Side-chain swaps in an antibody Fv designed against cold shock protein CspA

The target was cold shock protein CspA from Alphaproteobacteria: MAAGTVKWFNAQKGFGFIQPEDGSADAFVHISAVEQAGQQTLSEGQAVTYDLERGRNGKSSAVNLKIG

The starting binder was an antibody Fv: VH: QVQLQQPGAELVKPGASVKLSCKASGYGFLIYNYNWVKQRPGQGLEWIGNIFAYDRDTHYNEKFKNKATLTVDTSSSTAYMQLSSLTSDDSAVYYCANDDLYDEYWGQGTLVTVSA VL: DIVMTQAAPSVPVTPGESVSISCRSSKSLKDSNGKDQLYWFLQRPGQSPQLLIYRATNRASGVPDRFSGSGSGTAFTLRISRVEAEDVGVYYCLQALDVPNTFGAGTKLELK

Predicted structure:
């Protein structure tokens, strides 16, 4: 379980980034994960908690979002 | 919903090249990883490679490294695979499939027939 | 390359029965987040493959709950409870931990 702040999210493009609280590299977030959290989009500055999961391209993305 | 449109068939001659298209409809072309998979008649599935549309990060099965070239065109929401120096061993159905963290969608496949 | 082994090439079944399909990998499929990069697909006759299970245990959208995945590391199982006629086809496991990604050879589910 990680915590961070939404850096930006573009619902038309279908992705965005979360800036982790611990200062690690920005976490990619798919619109699918946003929709599974019951949201249509995210706003810059929102506090979120999330898990990291590796997709089939070998890249980790934010999942199990909780808006905070 | 995401749908992937592939041409049904391509008839090509030995030694030629063919560029197979995989047109995505729906939202979010850039968020998907696009895989290409070969299936010879009556046989199993063989992974050729993938390309992530956002950064074009591309991985190949070494077996296909000198056979297949993967690209994307974001303006048309289309993934491509070019097959070069075709032989009868390349006759197969070629699928494109895109994936995100939760789901994977497959095209109907393109039957490539290499015939003199 | 990681070798994926599906020991049974076919499994006969009577509708209403439960069956299990096994898949083993030559190397642990756990990624750095502790998740197994193991995927299950069904290819029905004349159709494209369809994702059933992602990361070993999670059902994809629209997949009936009679399909369940289990296992970890190097040994994985797809269980189909109360098999229906629409479940016939070839089941493939796929590992996506390493490049190249590799499929098992497939297990054909056939009605008796």
């Amino acid at each position: 379980m990680a915590a961070g702040t939404v850096k930006w999210f573009n619902a038309q493009k279908g992705f965005g980034f979360i800036q982790p609280e611990d200062g690690s590299a920005d976490a990619f977030v798919h619109i699918s994960a946003v929709e599974q959290a019951g949201q249509q989009t995210l706003s810059e500055g929102q506090a979120v908690t999330y898990d990291l999961e590796r997709g089939r391209n070998g890249k980790s993305s934010a999942v199990n979002l909780k808006i905070g | 919903q995401v749908q992937l449109q592939q041409p049904g068939a391509e008839l090509v001659k030995p030694g030629a090249s063919v560029k197979l298209s995989c047109k995505a409809s729906g939202y979010g072309f850039l968020i998907y990883n696009y895989n290409w998979v070969k299936q010879r008649p009556g046989q199993g599935l063989e992974w050729i490679g993938n390309i992530f549309a956002y950064d074009r990060d591309t991985h190949y099965n070494e077996k296909f490294k000198n056979k297949a070239t993967l690209t994307v065109d974001t303006s048309s929401s289309t993934a491509y695979m070019q097959l070069s120096s075709l032989t009868s061993d390349d006759s197969a159905v070629y699928y494109c499939a895109n994936d995100d963290l939760y789901d994977e969608y497959w095209g109907q496949g393109t039957l490539v027939t290499v015939s003199a | 390359d990681i070798v994926m082994t599906q020991a049974a090439p076919s499994v006969p079944v009577t509708p209403g029965e439960s069956v299990s399909i096994s898949c083993r990998s030559s190397k642990s499929l756990k990624d750095s987040n502790g998740k197994d990069q193991l995927y299950w697909f069904l290819q029905r006759p004349g159709q494209s493959p369809q994702l059933l299970i992602y990361r070993a245990t999670n059902r994809a959208s629209g997949v009936p709950d009679r399909f369940s995945g289990s296992g970890s590391g190097t040994a994985f199982t797809l269980r189909i409870s109360r098999v229906e006629a629409e479940d016939v086809g070839v089941y493939y496991c796929l590992q996506a931990l390493d490049v190249p990604n590799t499929f098992g050879a497939g297990t054909k589910l056939e009605l008796k």

Binder residues carry H: for the heavy chain or L: for the light chain, and target residues have no prefix. Numbering is sequential along each chain. Nothing was assayed, and all structures and effects on binding were computed predictions.

The site combined strand residues Phe15, Phe28 and His30, a helical patch at Ser32, Ala33 and Gln36, and a charged stretch including Glu53, Arg54, Arg56 and Lys59. The heavy chain covered the first two regions and shared the third with the light chain. Each variant was made from, and compared with, the best design so far, called the incumbent.

The first variant, L:Tyr39Trp, replaced a CDR-L1 ring that lay against Arg56. Predicted affinity decreased. The complex could not be modelled with confidence, so poor accommodation of the larger ring was only a possible explanation.

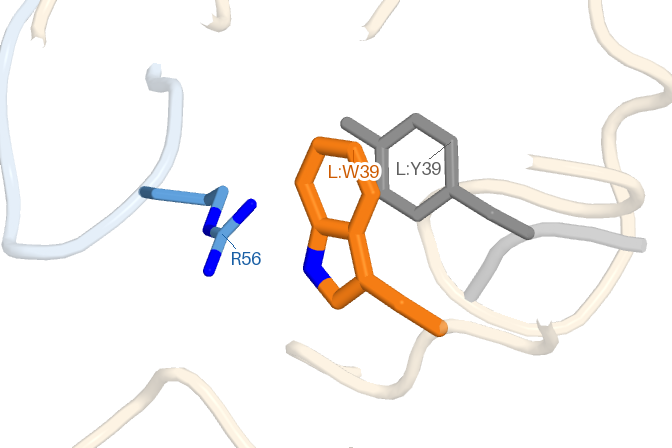
L:Tyr39Trp beside Arg56, with the old side chain in gray, the new one in orange and the target in blue. Only one of the repeated predictions is pictured each time, with dashes for its possible hydrogen bonds; the text follows the consensus of the predictions, so the two can differ.

The next variant combined H:Phe52Tyr, L:Gln37Phe and L:Tyr39Arg. H:Phe52 had touched Phe28 and Lys59, L:Gln37 had hydrogen-bonded to the Arg54 backbone, and L:Tyr39 had rested on Arg56. The set was expected to hurt. H:Tyr52 bonded to the Arg56 backbone, but L:Phe37 traded its hydrogen bond for packing, and L:Arg39 put a positive charge beside Arg56. Repulsion plausibly contributed, though no swap was isolated.

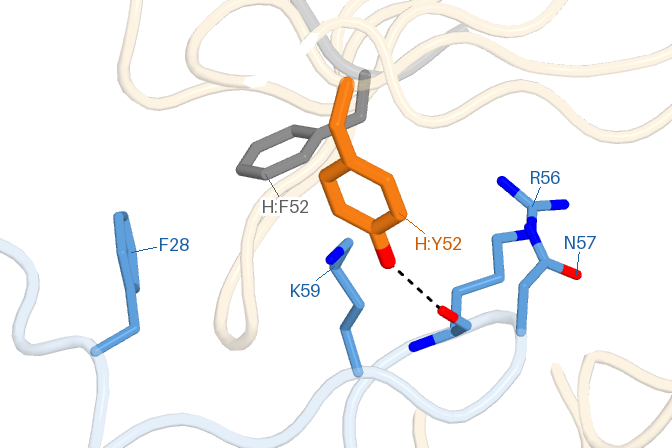
H:Phe52Tyr with Phe28, Arg56, Asn57 and Lys59.

H:Leu101Tyr changed a CDR-H3 residue nestled against His30 and Ser61. It was predicted to destabilize the complex. The tyrosine lay against Glu53, Arg54 and Val63 instead, and L:Arg55 lost its salt bridge to Glu53. The bigger side chain may have disturbed that pairing while finding room.

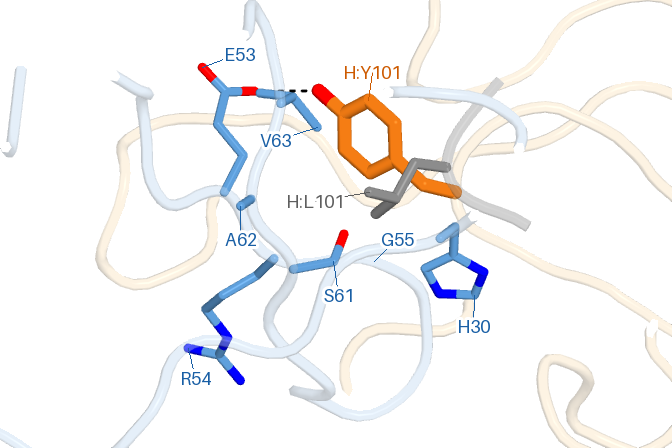
H:Leu101Tyr among His30, Glu53, Arg54, Ser61 and Val63.

H:Leu101Arg put a charge in the same spot by His30 and Ser61. Predicted affinity fell, and no reliable pose emerged. Both replacements were longer and more polar than leucine, suggesting a preference for a compact hydrophobic group.

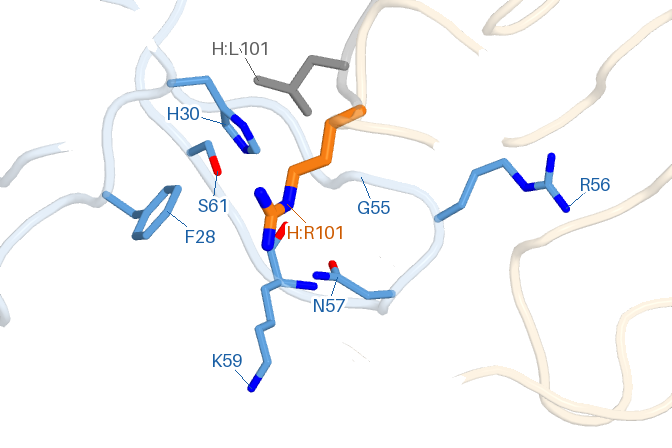
H:Leu101Arg laid onto the incumbent's pose, near His30, Arg56, Lys59 and Ser61.

L:Lys35Trp replaced a CDR-L1 lysine that formed a salt bridge with Glu53. This was expected to hurt badly. The new contacts were uncertain, but a bulky neutral ring cannot supply that charge pairing, a likely cause of the loss.

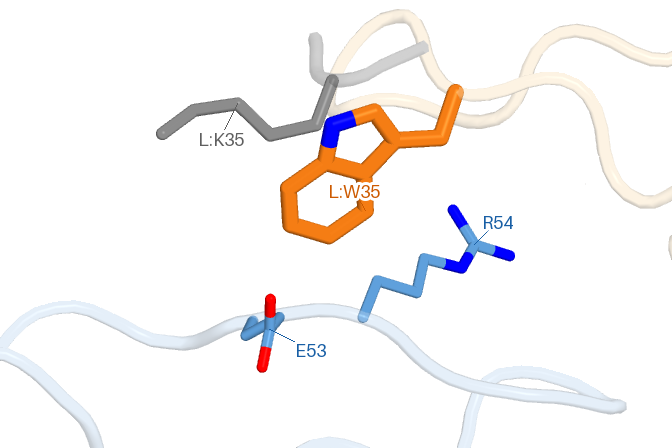
L:Lys35Trp with Glu53 and Arg54.

L:Tyr39Glu exchanged the ring against Arg56 for an acid. Predicted affinity decreased sharply, and the binder could not be placed reliably. An opposite charge was evidently not enough. Taken with the tryptophan and arginine variants, this suggested that tyrosine's particular size and flat face suited Arg56.

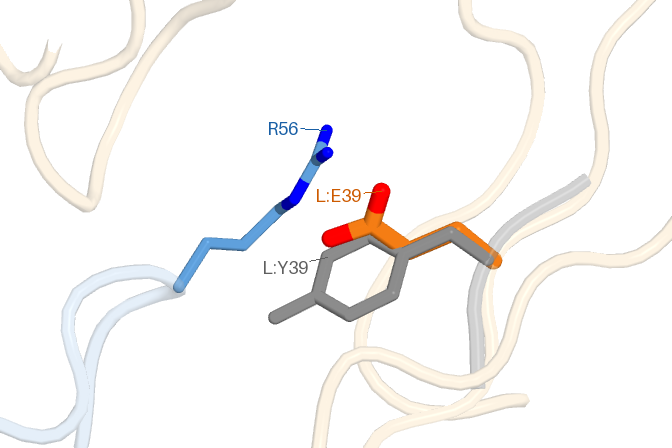
L:Tyr39Glu laid onto the incumbent's pose, beside Arg56.

H:Tyr54Phe, H:Asp55Asn and L:Ala96Gly came together. H:Tyr54 had touched Phe15, H:Asp55 had paired with Lys59, and L:Ala96 had contacted Arg56 while its backbone bonded to Arg54. Predicted affinity was essentially unchanged, and the incumbent stayed. H:Phe54 added Phe17, H:Asn55 let go of Lys59, and L:Gly96 switched to a backbone bond with Asn57. Gains and losses may have cancelled.

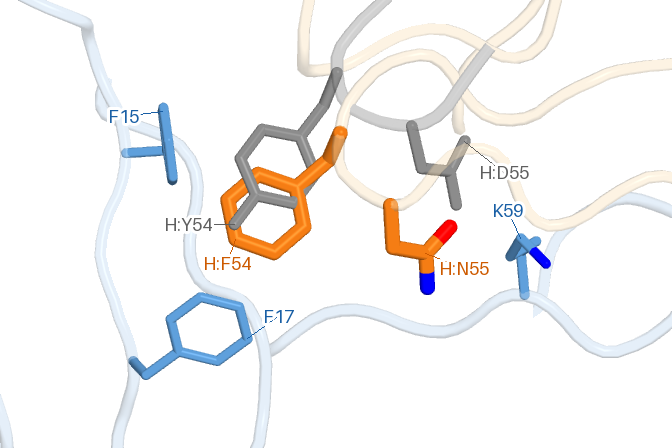
H:Tyr54Phe and H:Asp55Asn with Phe15, Phe17 and Lys59.

L:Gln37Tyr altered the glutamine bonded to the Arg54 backbone. The swap was predicted to destabilize the complex. Tyrosine kept that bond and added packing, but L:Ala96 lost its own bond to Arg54 and H:Leu101 left His30, while other contacts formed. A ring here may have shifted the surrounding fit.

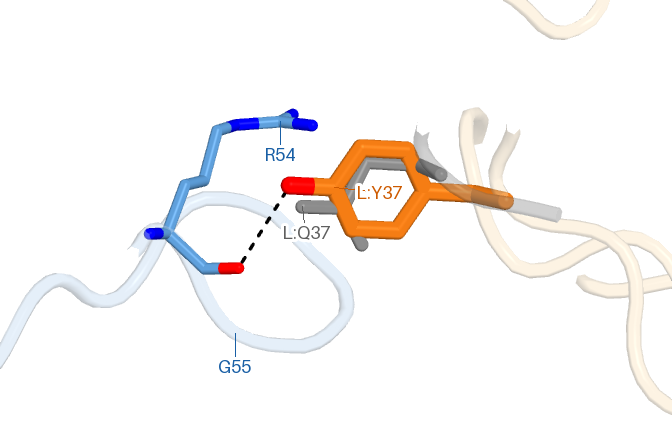
L:Gln37Tyr with Arg54 and Gly55.

H:Asp99Met replaced a CDR-H3 acid that lay against Arg56 and formed a salt bridge with it. A large drop in predicted affinity followed. No trustworthy structure was available, but a long nonpolar chain probably made a poor neighbor for the arginine's charged tip.

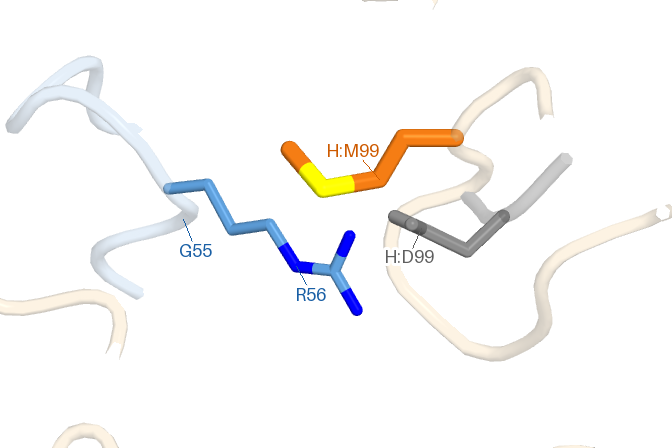
H:Asp99Met with Gly55 and Arg56.

Another variant joined H:Ile31Asn, H:Asp100Asn and L:Arg55Trp. The old residues had, respectively, touched Phe15, hydrogen-bonded to Ser32 and formed a salt bridge with Glu53. Together the swaps were expected to hurt. H:Asn31 gained a bond to His30, but the Ser32 bond vanished and L:Trp55 merely leaned on Glu53. The lost polar pairings may have outweighed the gain.

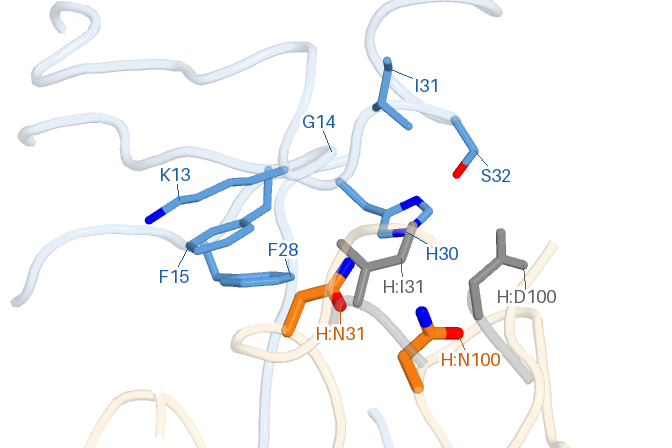
H:Ile31Asn and H:Asp100Asn near Phe15, Phe28, His30 and Ser32.

H:Ile31Leu, H:Tyr54Trp and H:Glu104Phe changed two residues resting on Phe15 and an acid paired with Arg56. The combination was predicted to destabilize the complex severely, and its pose was unresolved. Either the missing charge or crowding around Phe15 could have been responsible.

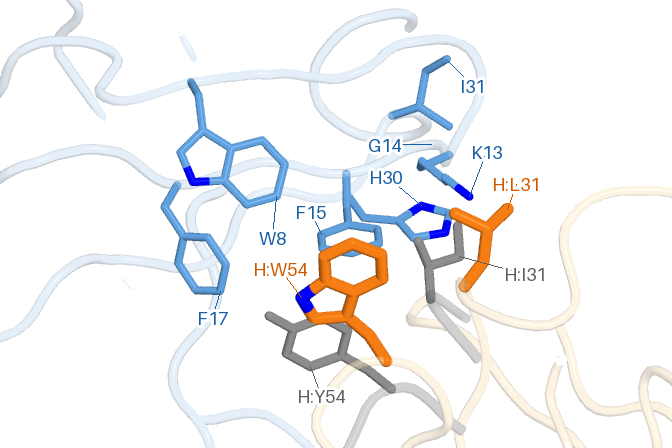
H:Ile31Leu and H:Tyr54Trp near Trp8, Phe15, Phe17 and His30.

H:Tyr102Phe, L:Ser32Glu and L:Leu97Glu were tried together. H:Tyr102 had covered Ser32, Ala33 and Gln36, L:Ser32 had no lasting contact, and the L:Leu97 backbone had bonded to Arg54. Predicted affinity increased, and this variant became the incumbent. Both glutamates formed salt bridges with Arg54, the backbone bond survived, and H:Phe102 also reached Val63. Elsewhere, L:Asn33 engaged Leu52 and Ser60, while H:Asp99 lost its salt bridge. Better charge matching and nonpolar packing were both plausible contributors, and their shares could not be separated.

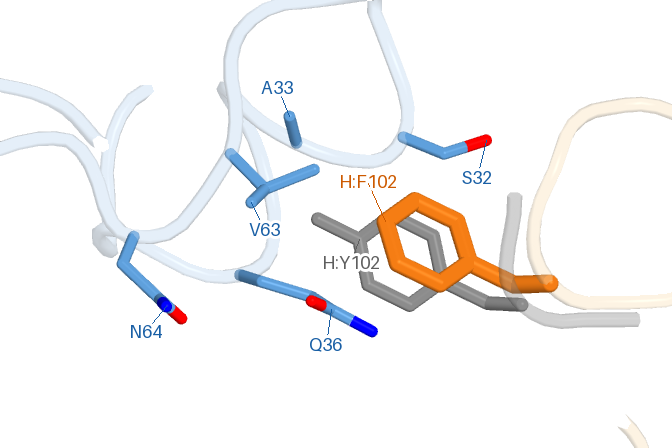
H:Tyr102Phe with Ser32, Ala33, Gln36 and Val63.

H:Gly28Tyr changed a CDR-H1 glycine that only grazed Lys13. The swap was predicted to stabilize the complex and was carried forward. The ring lay across Gln12, Lys13, Gly14 and Ile31, and H:Tyr54 gained contact with Phe28. The benefit probably came from covering surface that glycine could not reach.

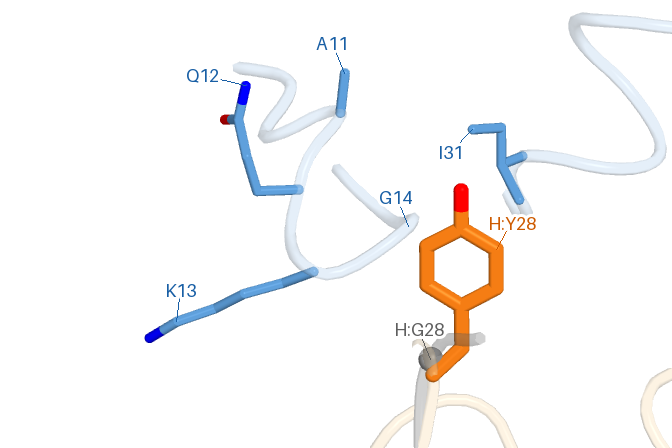
H:Gly28Tyr with Ala11, Gln12, Lys13, Gly14 and Ile31.

L:Lys30Leu altered a CDR-L1 residue with no persistent target contact. Predicted affinity held about level, and the swap was not kept. Leucine found no partner either, which likely explained the indifference, although L:Ala96 lost its bond to Arg54.

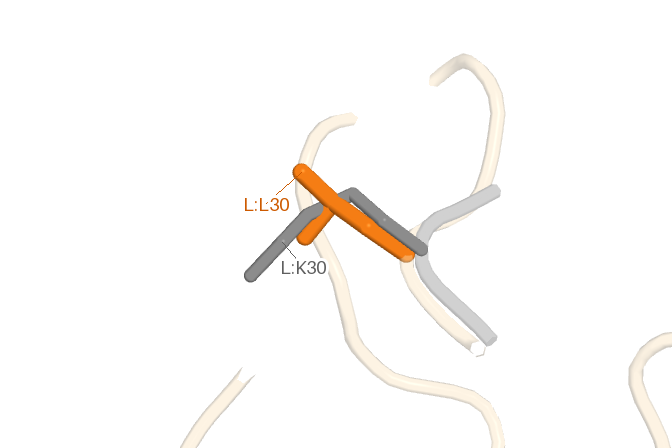
L:Lys30Leu, with no target residue close enough to draw.

H:Phe102Asn replaced the ring spanning Ser32, Ala33, Gln36 and Val63. This was expected to hurt. Asparagine only brushed Gln36, and several other heavy-chain contacts lapsed. A small polar group apparently could not cover the helical patch.

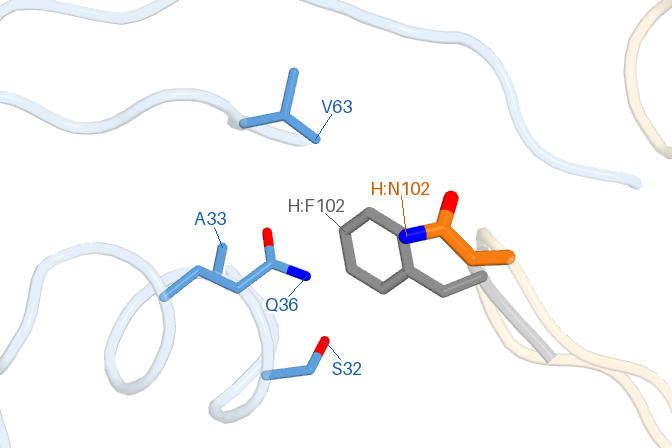
H:Phe102Asn with Ser32, Ala33, Gln36 and Val63.

L:Asn33Met changed a residue that touched Leu52 and hydrogen-bonded to Ser60. Predicted affinity decreased. Methionine made only glancing contact with Leu52, Arg54 and Ser60, suggesting that the short amide's bond was worth more than added hydrophobic length.

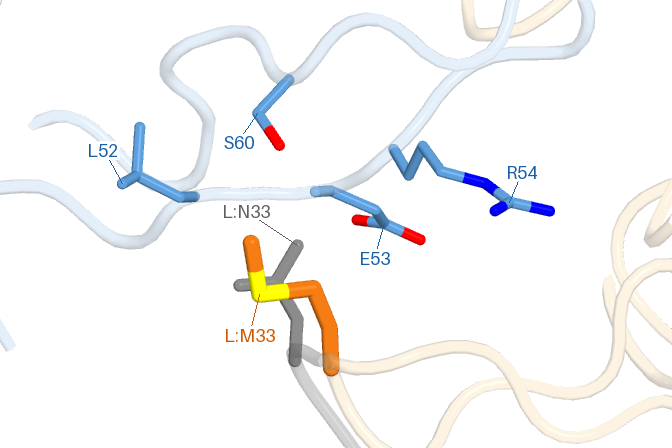
L:Asn33Met with Leu52, Glu53, Arg54 and Ser60.

L:Asn101Gln lengthened a CDR-L3 amide that lightly touched Arg56. It was expected to help, and the variant became the incumbent. Glutamine lay against Arg56 and hydrogen-bonded to both its backbone and its side chain, while L:Leu94 also made contact. One extra methylene seemed to supply the reach, outweighing the contacts that L:Asp31 and L:Ala96 lost with Arg54.

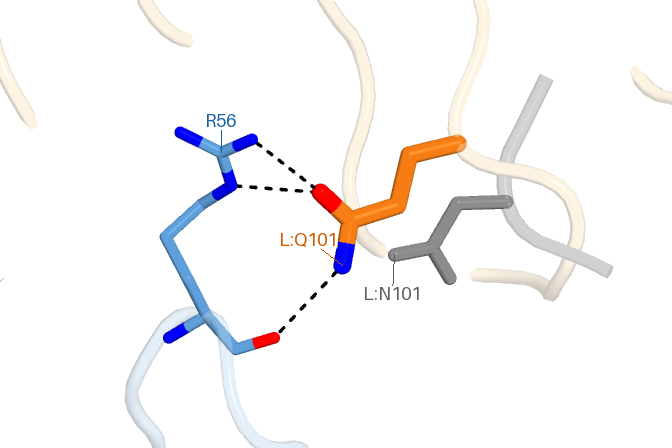
L:Asn101Gln beside Arg56.

H:Tyr28Gly, H:Phe102Tyr and L:Glu32Ser restored three starting residues. H:Tyr28 had bonded to the Ala11 backbone and covered Gln12 to Gly14 and Ile31, H:Phe102 had spanned the helical patch and Val63, and L:Glu32 had paired with Arg54. Predicted affinity fell steeply, so the incumbent stood. H:Gly28 and L:Ser32 made no lasting contacts, and H:Tyr102 missed Val63. This mirrored the earlier gains, though only the swap at H:28 had been examined alone.

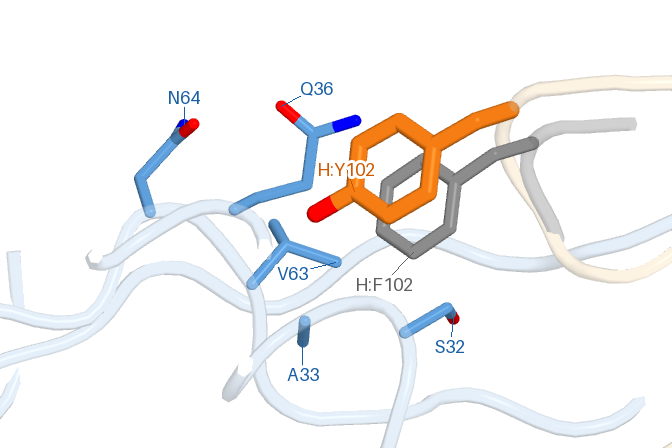
H:Phe102Tyr with Ser32, Ala33, Gln36 and Val63.

The best design carried H:Gly28Tyr, H:Tyr102Phe, L:Ser32Glu, L:Leu97Glu and L:Asn101Gln. Its interface was modelled with confidence, and its predicted affinity was far above that of the starting Fv.

Its sequence was: VH: QVQLQQPGAELVKPGASVKLSCKASGYYFLIYNYNWVKQRPGQGLEWIGNIFAYDRDTHYNEKFKNKATLTVDTSSSTAYMQLSSLTSDDSAVYYCANDDLFDEYWGQGTLVTVSA VL: DIVMTQAAPSVPVTPGESVSISCRSSKSLKDENGKDQLYWFLQRPGQSPQLLIYRATNRASGVPDRFSGSGSGTAFTLRISRVEAEDVGVYYCLQAEDVPQTFGAGTKLELK

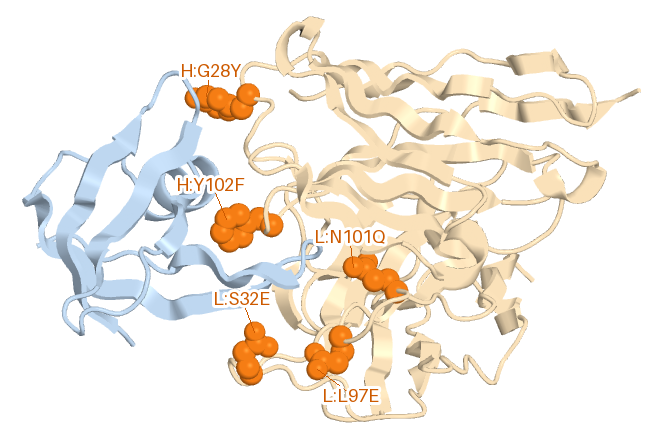
The whole final complex, with the target pale blue, the binder pale orange and side chains that differ from the start as orange spheres.

The predictions favored a binder that met the target's charged stretch with well-fitted partners. Around Arg56, that meant tyrosine at L:39, aspartate at H:99 and glutamine at L:101. The aspartate's value may have gone beyond its salt bridge, which the best design lacked. Glu53 was best served by lysine at L:35, and Ser60 and the Arg54 backbone by amides at L:33 and L:37. Combined swaps gave less direct support to acids at L:32 and L:97 for Arg54, an acid at H:104 for Arg56, and arginine at L:55 for Glu53.

Elsewhere, the predictions favored shape and coverage: tyrosine at H:28 over the Lys13 loop, leucine at H:101 against His30, and an aromatic ring at H:102, probably phenylalanine, across the helical patch and Val63. They disfavored replacing charged partners with large nonpolar groups, enlarging H:101, L:37 or L:39, putting a small polar residue at H:102, and trading the ring at L:39 for a charge, even a complementary one.